# Substitutions in a minibinder against a Lactobacillus DUF3168 protein

The starting design was a 77-residue minibinder that laid two helices across a surface formed mainly by strands and loops of its target, a DUF3168 domain-containing protein from Lactobacillus. All structures and binding outcomes described here were predicted by computation, and none was measured.

Target sequence: MIFADQKVYSALANNEKLTKAMADMQTNSTDEDMIFNFDIPEEYQGNKYAPIIRVNYIGNKYRSSDDDGAYTKPRVCVSLWTKTFSQGTKLLPIILDALKGIGFYRYADSHTKDPDTADQPNKQLYMFQLYVNGIIFEEEE

Starting design: PSPKERLLNKNARRLKLLLEDLIAGDPEMEPPAKFFIVKTMGFSESQADEVVARLMKAGEATFETVKAAAKEIKGLN

Folding the sequences together gives this model.
Amino acid sequence: MIFADQKVYSALANNEKLTKAMADMQTNSTDEDMIFNFDIPEEYQGNKYAPIIRVNYIGNKYRSSDDDGAYTKPRVCVSLWTKTFSQGTKLLPIILDALKGIGFYRYADSHTKDPDTADQPNKQLYMFQLYVNGIIFEEEE
Amino acid sequence: PSPKERLLNKNARRLKLLLEDLIAGDPEMEPPAKFFIVKTMGFSESQADEVVARLMKAGEATFETVKAAAKEIKGLN
Repeated sequence: MIFADQKVYSALANNEKLTKAMADMQTNSTDEDMIFNFDIPEEYQGNKYAPIIRVNYIGNKYRSSDDDGAYTKPRVCVSLWTKTFSQGTKLLPIILDALKGIGFYRYADSHTKDPDTADQPNKQLYMFQLYVNGIIFEEEE
Repeated sequence: PSPKERLLNKNARRLKLLLEDLIAGDPEMEPPAKFFIVKTMGFSESQADEVVARLMKAGEATFETVKAAAKEIKGLN
């Protein structure tokens, strides 16, 4: 069994348009893409490695029928942190296109300015969250 | 049944499940249902729009009505 957050993570991490666009916006180079499942490692927390993406599993809705099989409707959150609002608005369409390619669609979104960095302009981050869902059919025996 | 017909039957049963939930009032099901019709069943986006619209207007999705709509709209007779 493979979880939807792993599918979403792989679709984003393997998308060269997305990873190139992120790298072009980063001031610090690393040997890793700043796309993570579950948690952002402590060493990459902060604005100098932005843009950063985190993928989290939210939940799952199960649907079955005795005659027709079953499917699940998983929900996943994709969080994006950027140094400027414009970087976020540039990356979001690329993220959404990548997710459409694996059948995941936005059903809600949000964005906010990180209040913990409002007084520190050299540390300011914007956070965007995309709530997406898809469909996974159970394998038949 | 032929391999082609067996595949159509499998896909029609799966699509029926998605359309039942869409018709029952889950609008989040519309994009995934269209994705299934395009990517898995090999339809164009406009054909997928037409399949969904027809069954939404009917207010009910059965194996037979889904299969018939798919055959007519794709031209598989």

On the binder's first helix, Leu17 and Leu18 rested against target Tyr71, flanked by salt bridges from Lys16 to target Asp68 and from Glu20 and Asp21 to target Arg63. Asp26, in the connecting loop, paired with target Lys73. The second helix, from Glu28 to Phe36, covered target Tyr105, Ile135 and their neighbours. Each mutant was compared with the reference, the best design up to that point.

## Ala12Val, Arg14Asn and Glu20Gln

With valine in place of Ala12, asparagine in place of Arg14 and glutamine in place of Glu20, predicted affinity fell. Of these first-helix residues, Arg14 had touched target Phe137 and hydrogen-bonded to the backbone of target Glu138, Glu20 had paired with target Arg63, and Ala12 had made no lasting contact. The mutant could not be placed reliably on the target, and no single substitution could be blamed.

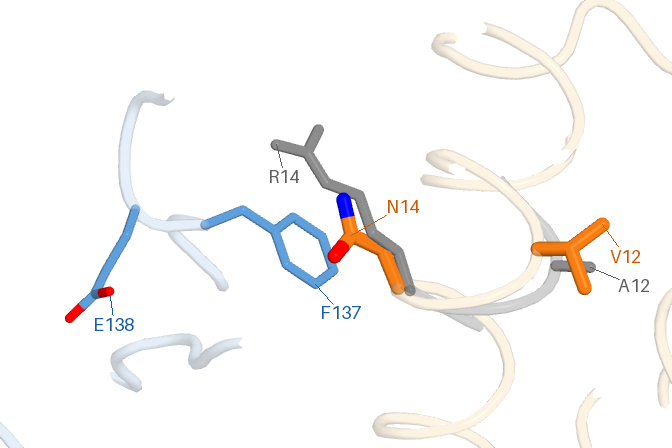
Asparagine in place of Arg14 and valine in place of Ala12, with target Phe137 and Glu138; old side chains are gray, new ones orange and target residues blue. These views use one predicted model apiece and draw its polar contacts as dashes; the text counts only contacts that most of the models share.

## Leu18Tyr and Met29Leu

Tyrosine in place of Leu18, together with leucine in place of Met29, had a negative predicted effect. The original residues, one on each helix, had converged on target Tyr71 and Ile135, with Leu18 also reaching target Phe137. Tyrosine may have been too bulky for this hydrophobic patch, although the binding arrangement was too uncertain to show it.

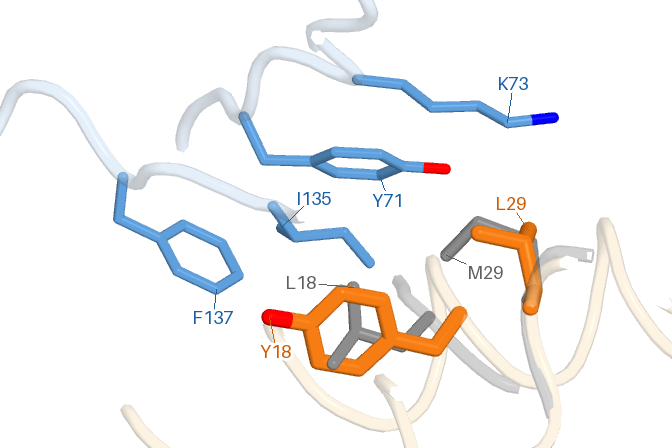
Tyrosine in place of Leu18 and leucine in place of Met29, with target Tyr71, Ile135 and Phe137.

## Leu18Tyr and Phe35Asn

When tyrosine in place of Leu18 was combined with asparagine in place of Phe35, the modelled interface deteriorated. Phe35, on the second helix, had covered target Gly101, Ile102, Gly103 and Tyr105, a surface that a small polar amide would probably cover poorly. Again no dependable complex emerged. The shared tyrosine was a plausible cause, but it was never tested alone.

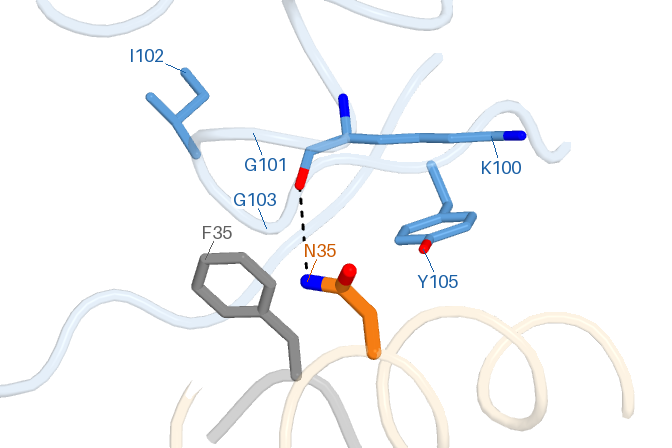
Asparagine in place of Phe35, with target Gly101, Ile102, Gly103 and Tyr105.

## Pro1Met, Glu28Ser and Pro31Asn

Predicted affinity rose with methionine in place of Pro1, serine in place of Glu28 and asparagine in place of Pro31, and this mutant became the reference. Position 1 made no stable contact in either form. Ser28 hydrogen-bonded to target Lys73 and Asn133, giving up the glutamate's salt bridges to target Lys73 and Arg75, while Asn31 lay against target Tyr105 as proline had. These contacts did not explain the gain; removing a proline may have eased the second helix.

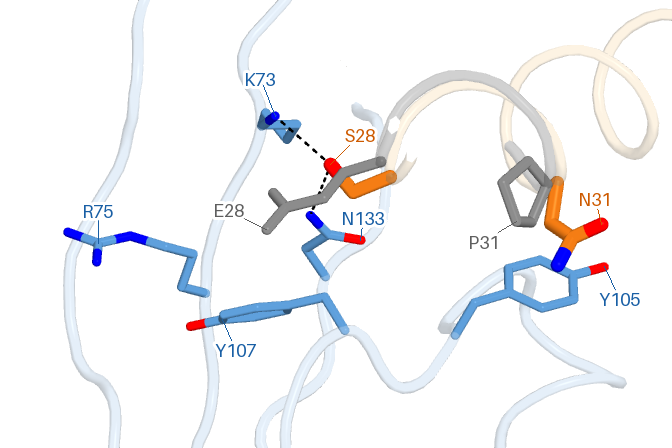
Serine in place of Glu28 and asparagine in place of Pro31, with target Lys73, Arg75, Tyr105 and Asn133.

## Arg14Phe and Glu20Gln

The predicted effect of phenylalanine in place of Arg14 and glutamine in place of Glu20 was negative. The pair removed two charges from the first helix: the arginine lying against target Phe137 and the glutamate paired with target Arg63. Without a trustworthy model of the complex, the new contacts remained unknown.

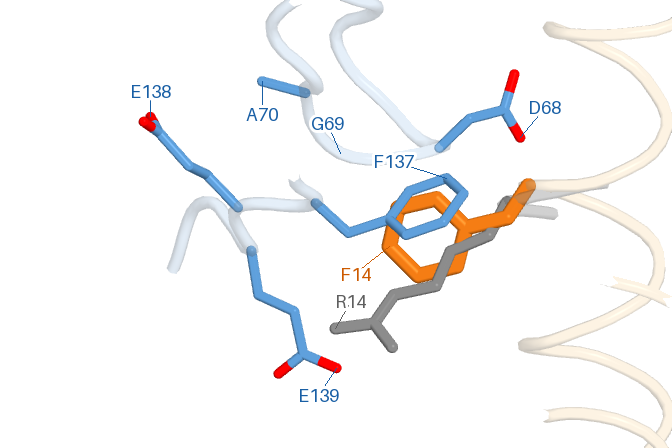
Phenylalanine in place of Arg14, with target Asp68, Phe137, Glu138 and Glu139.

## Pro32His

Histidine in place of Pro32 improved the modelled interface greatly and was carried forward. The new second-helix side chain kept proline's contacts with target Tyr105 and Ile135, reached target Gly134 and hydrogen-bonded to target Asn133. On the first helix, Lys16 and Leu17 also engaged target Asp68. Histidine offers both a flat packing surface and polar nitrogens, which probably suited this partly polar edge of the hydrophobic patch.

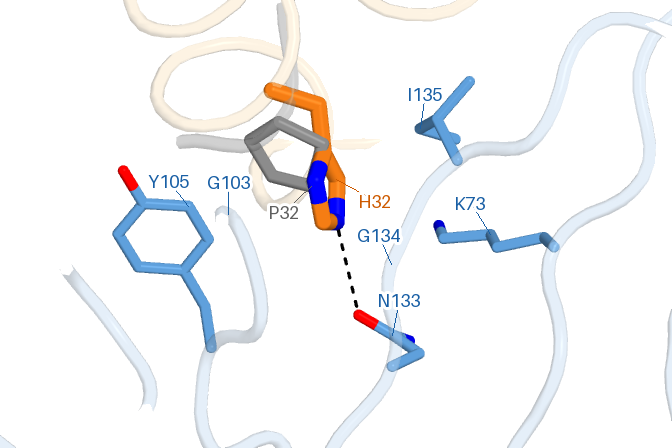
Histidine in place of Pro32, with target Tyr105, Asn133, Gly134 and Ile135.

## Asp26Trp

Tryptophan in place of Asp26 lowered predicted affinity. The loop lost its salt bridge to target Lys73, and the indole found no lasting partner. Met29 also left target Tyr71, although Arg14 regained its hydrogen bond to the target Glu138 backbone. Opposite a lysine, negative charge appeared more useful than aromatic bulk.

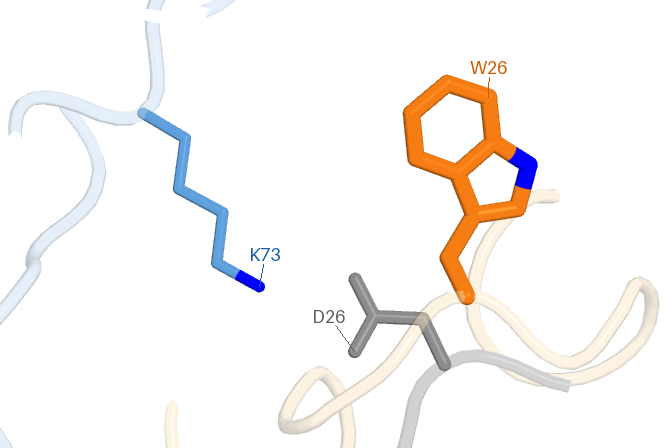
Tryptophan in place of Asp26, with target Lys73.

## Phe36Tyr

With tyrosine in place of Phe36, predicted affinity was essentially unchanged, and the reference stood. Either ring on the second helix rested against target Phe137. The added hydroxyl formed no hydrogen bond to the target, suggesting that the ring did the work in both.

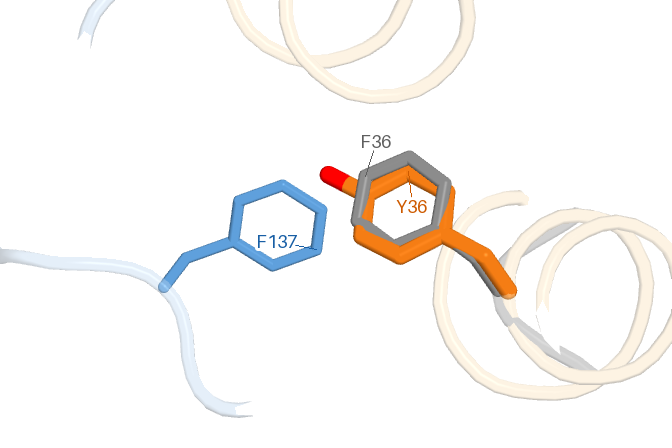
Tyrosine in place of Phe36, with target Phe137.

## Glu20Gln

On its own, glutamine in place of Glu20 had a neutral predicted effect and was not kept. Glutamine only grazed target Arg63, whereas glutamate had formed a salt bridge with it while sitting near the like-charged target Asp68. Lost attraction and relieved repulsion may have cancelled. This cast suspicion on the Arg14 substitutions that had accompanied Gln20 earlier, though on different references.

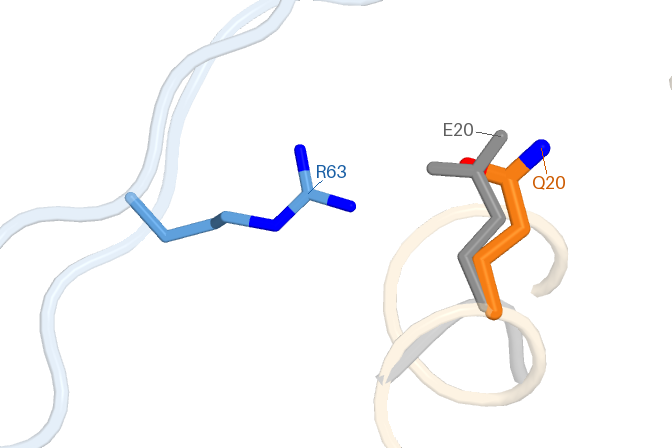
Glutamine in place of Glu20, with target Arg63.

## Arg14Glu, Leu17Met and Leu18Ile

Predicted affinity fell sharply with glutamate in place of Arg14, methionine in place of Leu17 and isoleucine in place of Leu18. The binder shifted on the target. Glu14 still touched target Phe137 but lacked the arginine's hydrogen bond, here to the backbone of target Glu139, and brought negative charge near an acidic loop. Met17 left target Asp68 and spread over target Arg63, Ser64 and Gly69 to Tyr71, while Ile18 retained only target Phe137. Any of the three could have contributed.

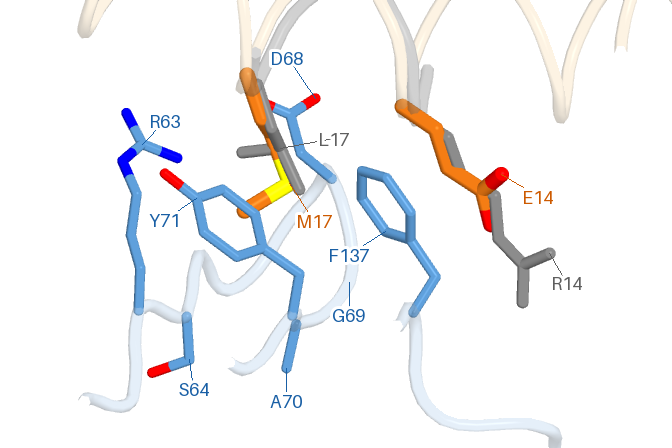
Methionine in place of Leu17 and glutamate in place of Arg14, with target Arg63, Asp68, Tyr71 and Phe137.

## Leu18Ile

The modelled interface deteriorated with isoleucine in place of Leu18 alone. Contact with target Phe137 survived, but target Tyr71 and Ile135 were no longer reached. Because the two residues are isomers, shape was the likely cause: isoleucine branches nearer the backbone. The loss was smaller than in the preceding triple mutant, implying a further cost from the other substitutions there.

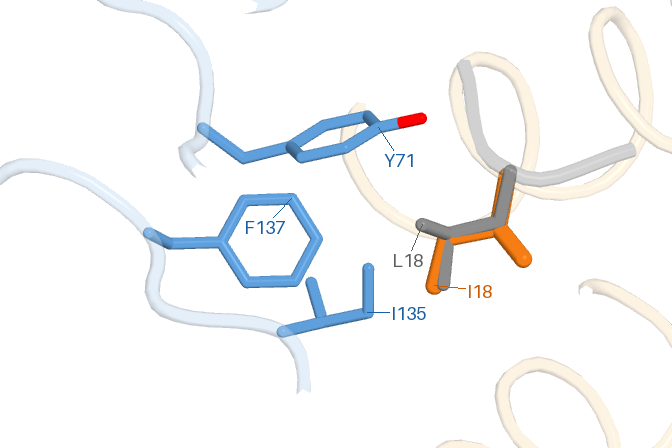
Isoleucine in place of Leu18, with target Tyr71, Ile135 and Phe137.

## Leu17Phe and Asp26Tyr

Phenylalanine in place of Leu17 and tyrosine in place of Asp26 had a strongly negative predicted effect. Phe17 kept target Tyr71 but exchanged target Asp68 for Ala70, and neighbouring Lys16 lost its salt bridge to that aspartate. Tyr26, like tryptophan before it, offered nothing to replace the pairing with target Lys73. Losing charge pairs at separate sites may explain the size of the fall.

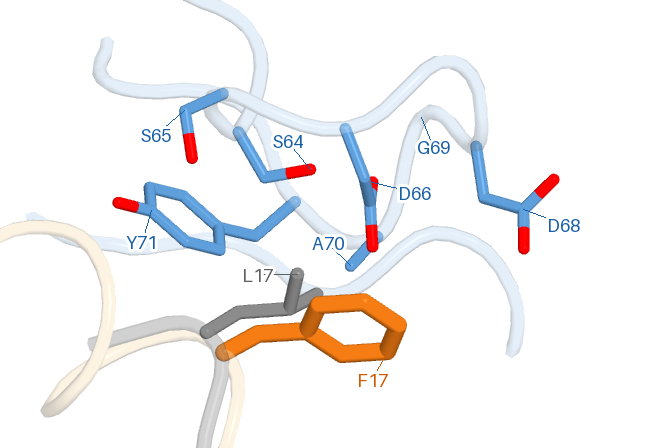
Phenylalanine in place of Leu17, with target Asp68, Ala70 and Tyr71.

## Ala12Val and Ser28Glu

For valine in place of Ala12 and glutamate in place of Ser28, the predicted effect was positive, and both entered the reference. Val12, like alanine, made no stable contact. The restored glutamate turned serine's hydrogen bond with target Lys73 into a salt bridge and hydrogen-bonded to target Asn133. Elsewhere, Arg13 paired with target Glu140 and Arg14 bonded to the target Glu138 backbone, while His32 left target Tyr105. Glu28 offered the more direct explanation, so the earlier gain may have come despite Ser28, but neither substitution was isolated.

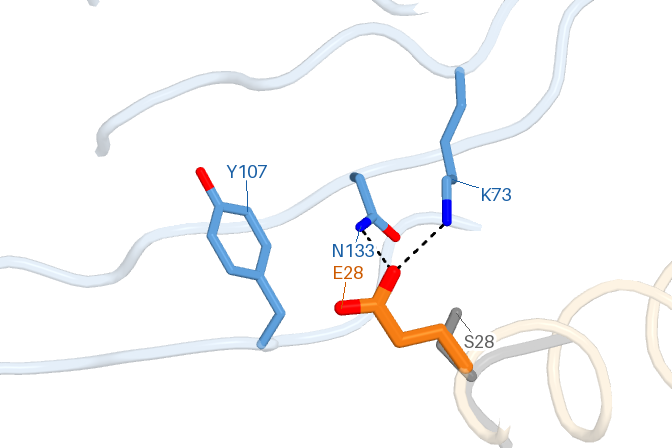
Glutamate in place of Ser28, with target Lys73, Tyr107 and Asn133.

## Met29Val

Valine in place of Met29 reduced predicted affinity. Methionine had extended from the second helix onto target Tyr71 and Ile135, whereas valine merely brushed target Tyr71 and Lys73. It was probably too short to fill the space, and its branching is also less favourable in a helix.

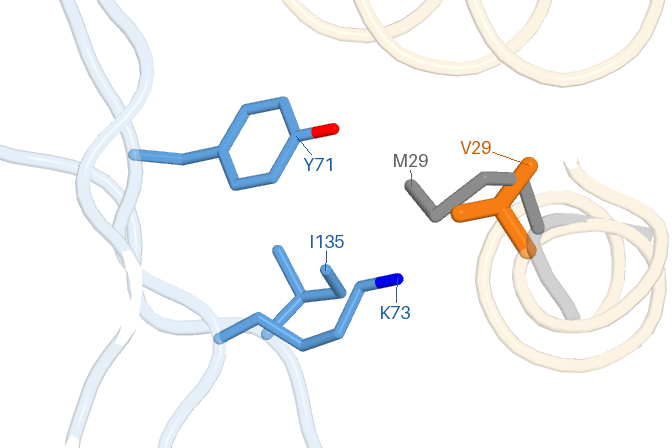
Valine in place of Met29, with target Tyr71, Lys73 and Ile135.

## Glu20Gln and Asn31Gly

With glutamine in place of Glu20 and glycine in place of Asn31, the modelled interface deteriorated. Gln20 lost hold of target Arg63, and Gly31 kept little of asparagine's contact with target Tyr105. Since Gln20 alone had been neutral on the previous reference, glycine was the likelier cause, perhaps through lost packing and a more flexible helix.

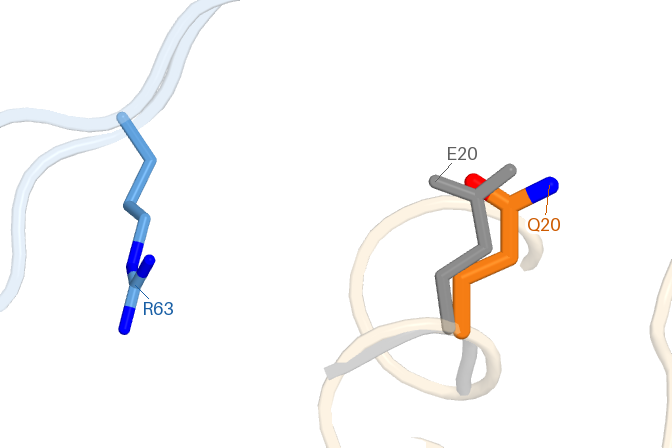
Glutamine in place of Glu20, with target Arg63.

## His32Ile

Isoleucine in place of His32 brought a large fall in predicted affinity. It still lay against target Gly134 and Ile135 but could not hydrogen-bond to target Asn133. Arg13 parted from target Glu140 and Met29 from target Ile135, and new Glu28 contacts with target Arg75 and Tyr107 did not compensate. Histidine's advantage therefore seemed to involve more than the removal of proline.

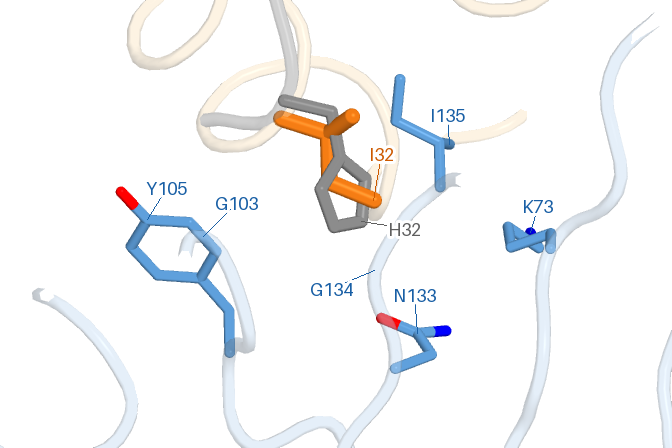
Isoleucine in place of His32, with target Asn133, Gly134 and Ile135.

## Arg14Leu and His32Leu

The modelled interface deteriorated markedly with leucine in place of both Arg14 and His32. Leu14 kept target Phe137 but lost the bond to the target Glu138 backbone, and Arg13 again parted from target Glu140. Leu32 touched more of the target than histidine had, adding its Lys73 and Tyr105, yet made no hydrogen bond to target Asn133. Broader packing apparently could not replace the polar contacts, though each substitution's share was unresolved.

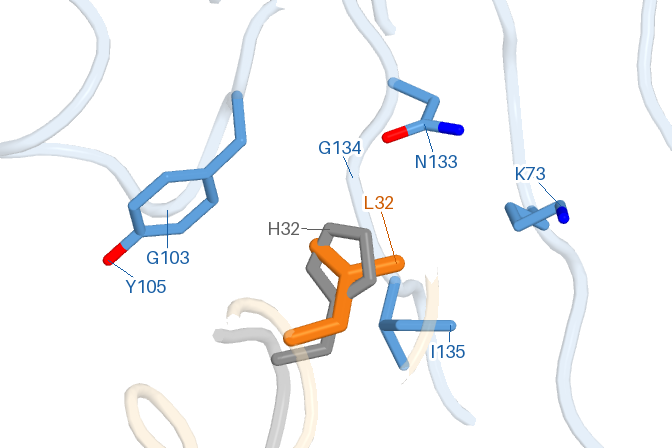
Leucine in place of His32, with target Lys73, Tyr105, Asn133 and Ile135.

## The final design and the target's preferences

The best design carried methionine in place of Pro1, valine in place of Ala12, asparagine in place of Pro31 and histidine in place of Pro32. Its interface was modelled with confidence, and its predicted affinity was far above that of the starting design.

Final design: MSPKERLLNKNVRRLKLLLEDLIAGDPEMENHAKFFIVKTMGFSESQADEVVARLMKAGEATFETVKAAAKEIKGLN

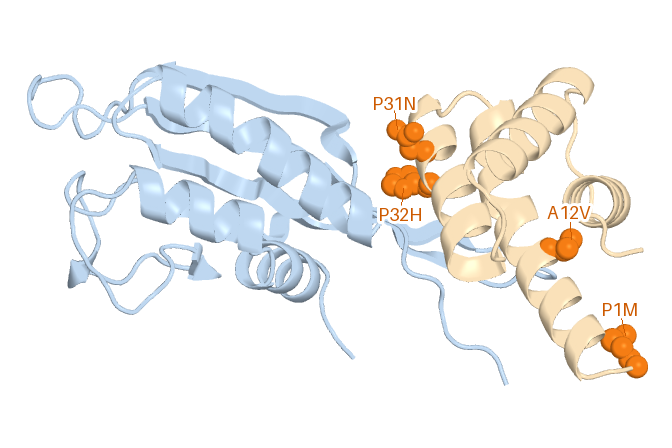
The final complex, with the target pale blue, the binder pale orange and side chains that differ from the start as orange spheres.

The predictions favoured a closely fitted hydrophobic centre, with Leu18 and Met29 on target Tyr71 and Ile135; isoleucine at 18 and valine at 29 each lost packing. Around it, Leu17 met target Tyr71, and Asn31 and Phe35 met target Tyr105, although these positions were varied only in combination. Position 36 accepted phenylalanine or tyrosine against target Phe137.

At the polar rim, the clearest predicted preference was for histidine at 32, which combined packing with a hydrogen bond to target Asn133. The models also favoured aspartate at 26 and, less certainly, glutamate at 28 opposite target Lys73, and arginine at 14 beside the target's acidic loop. The charge at 20 appeared dispensable. They disfavoured proline or aliphatic residues at 32 and aromatic residues at 26 and, on weaker evidence, aromatic bulk at 17 or 18 and glycine at 31.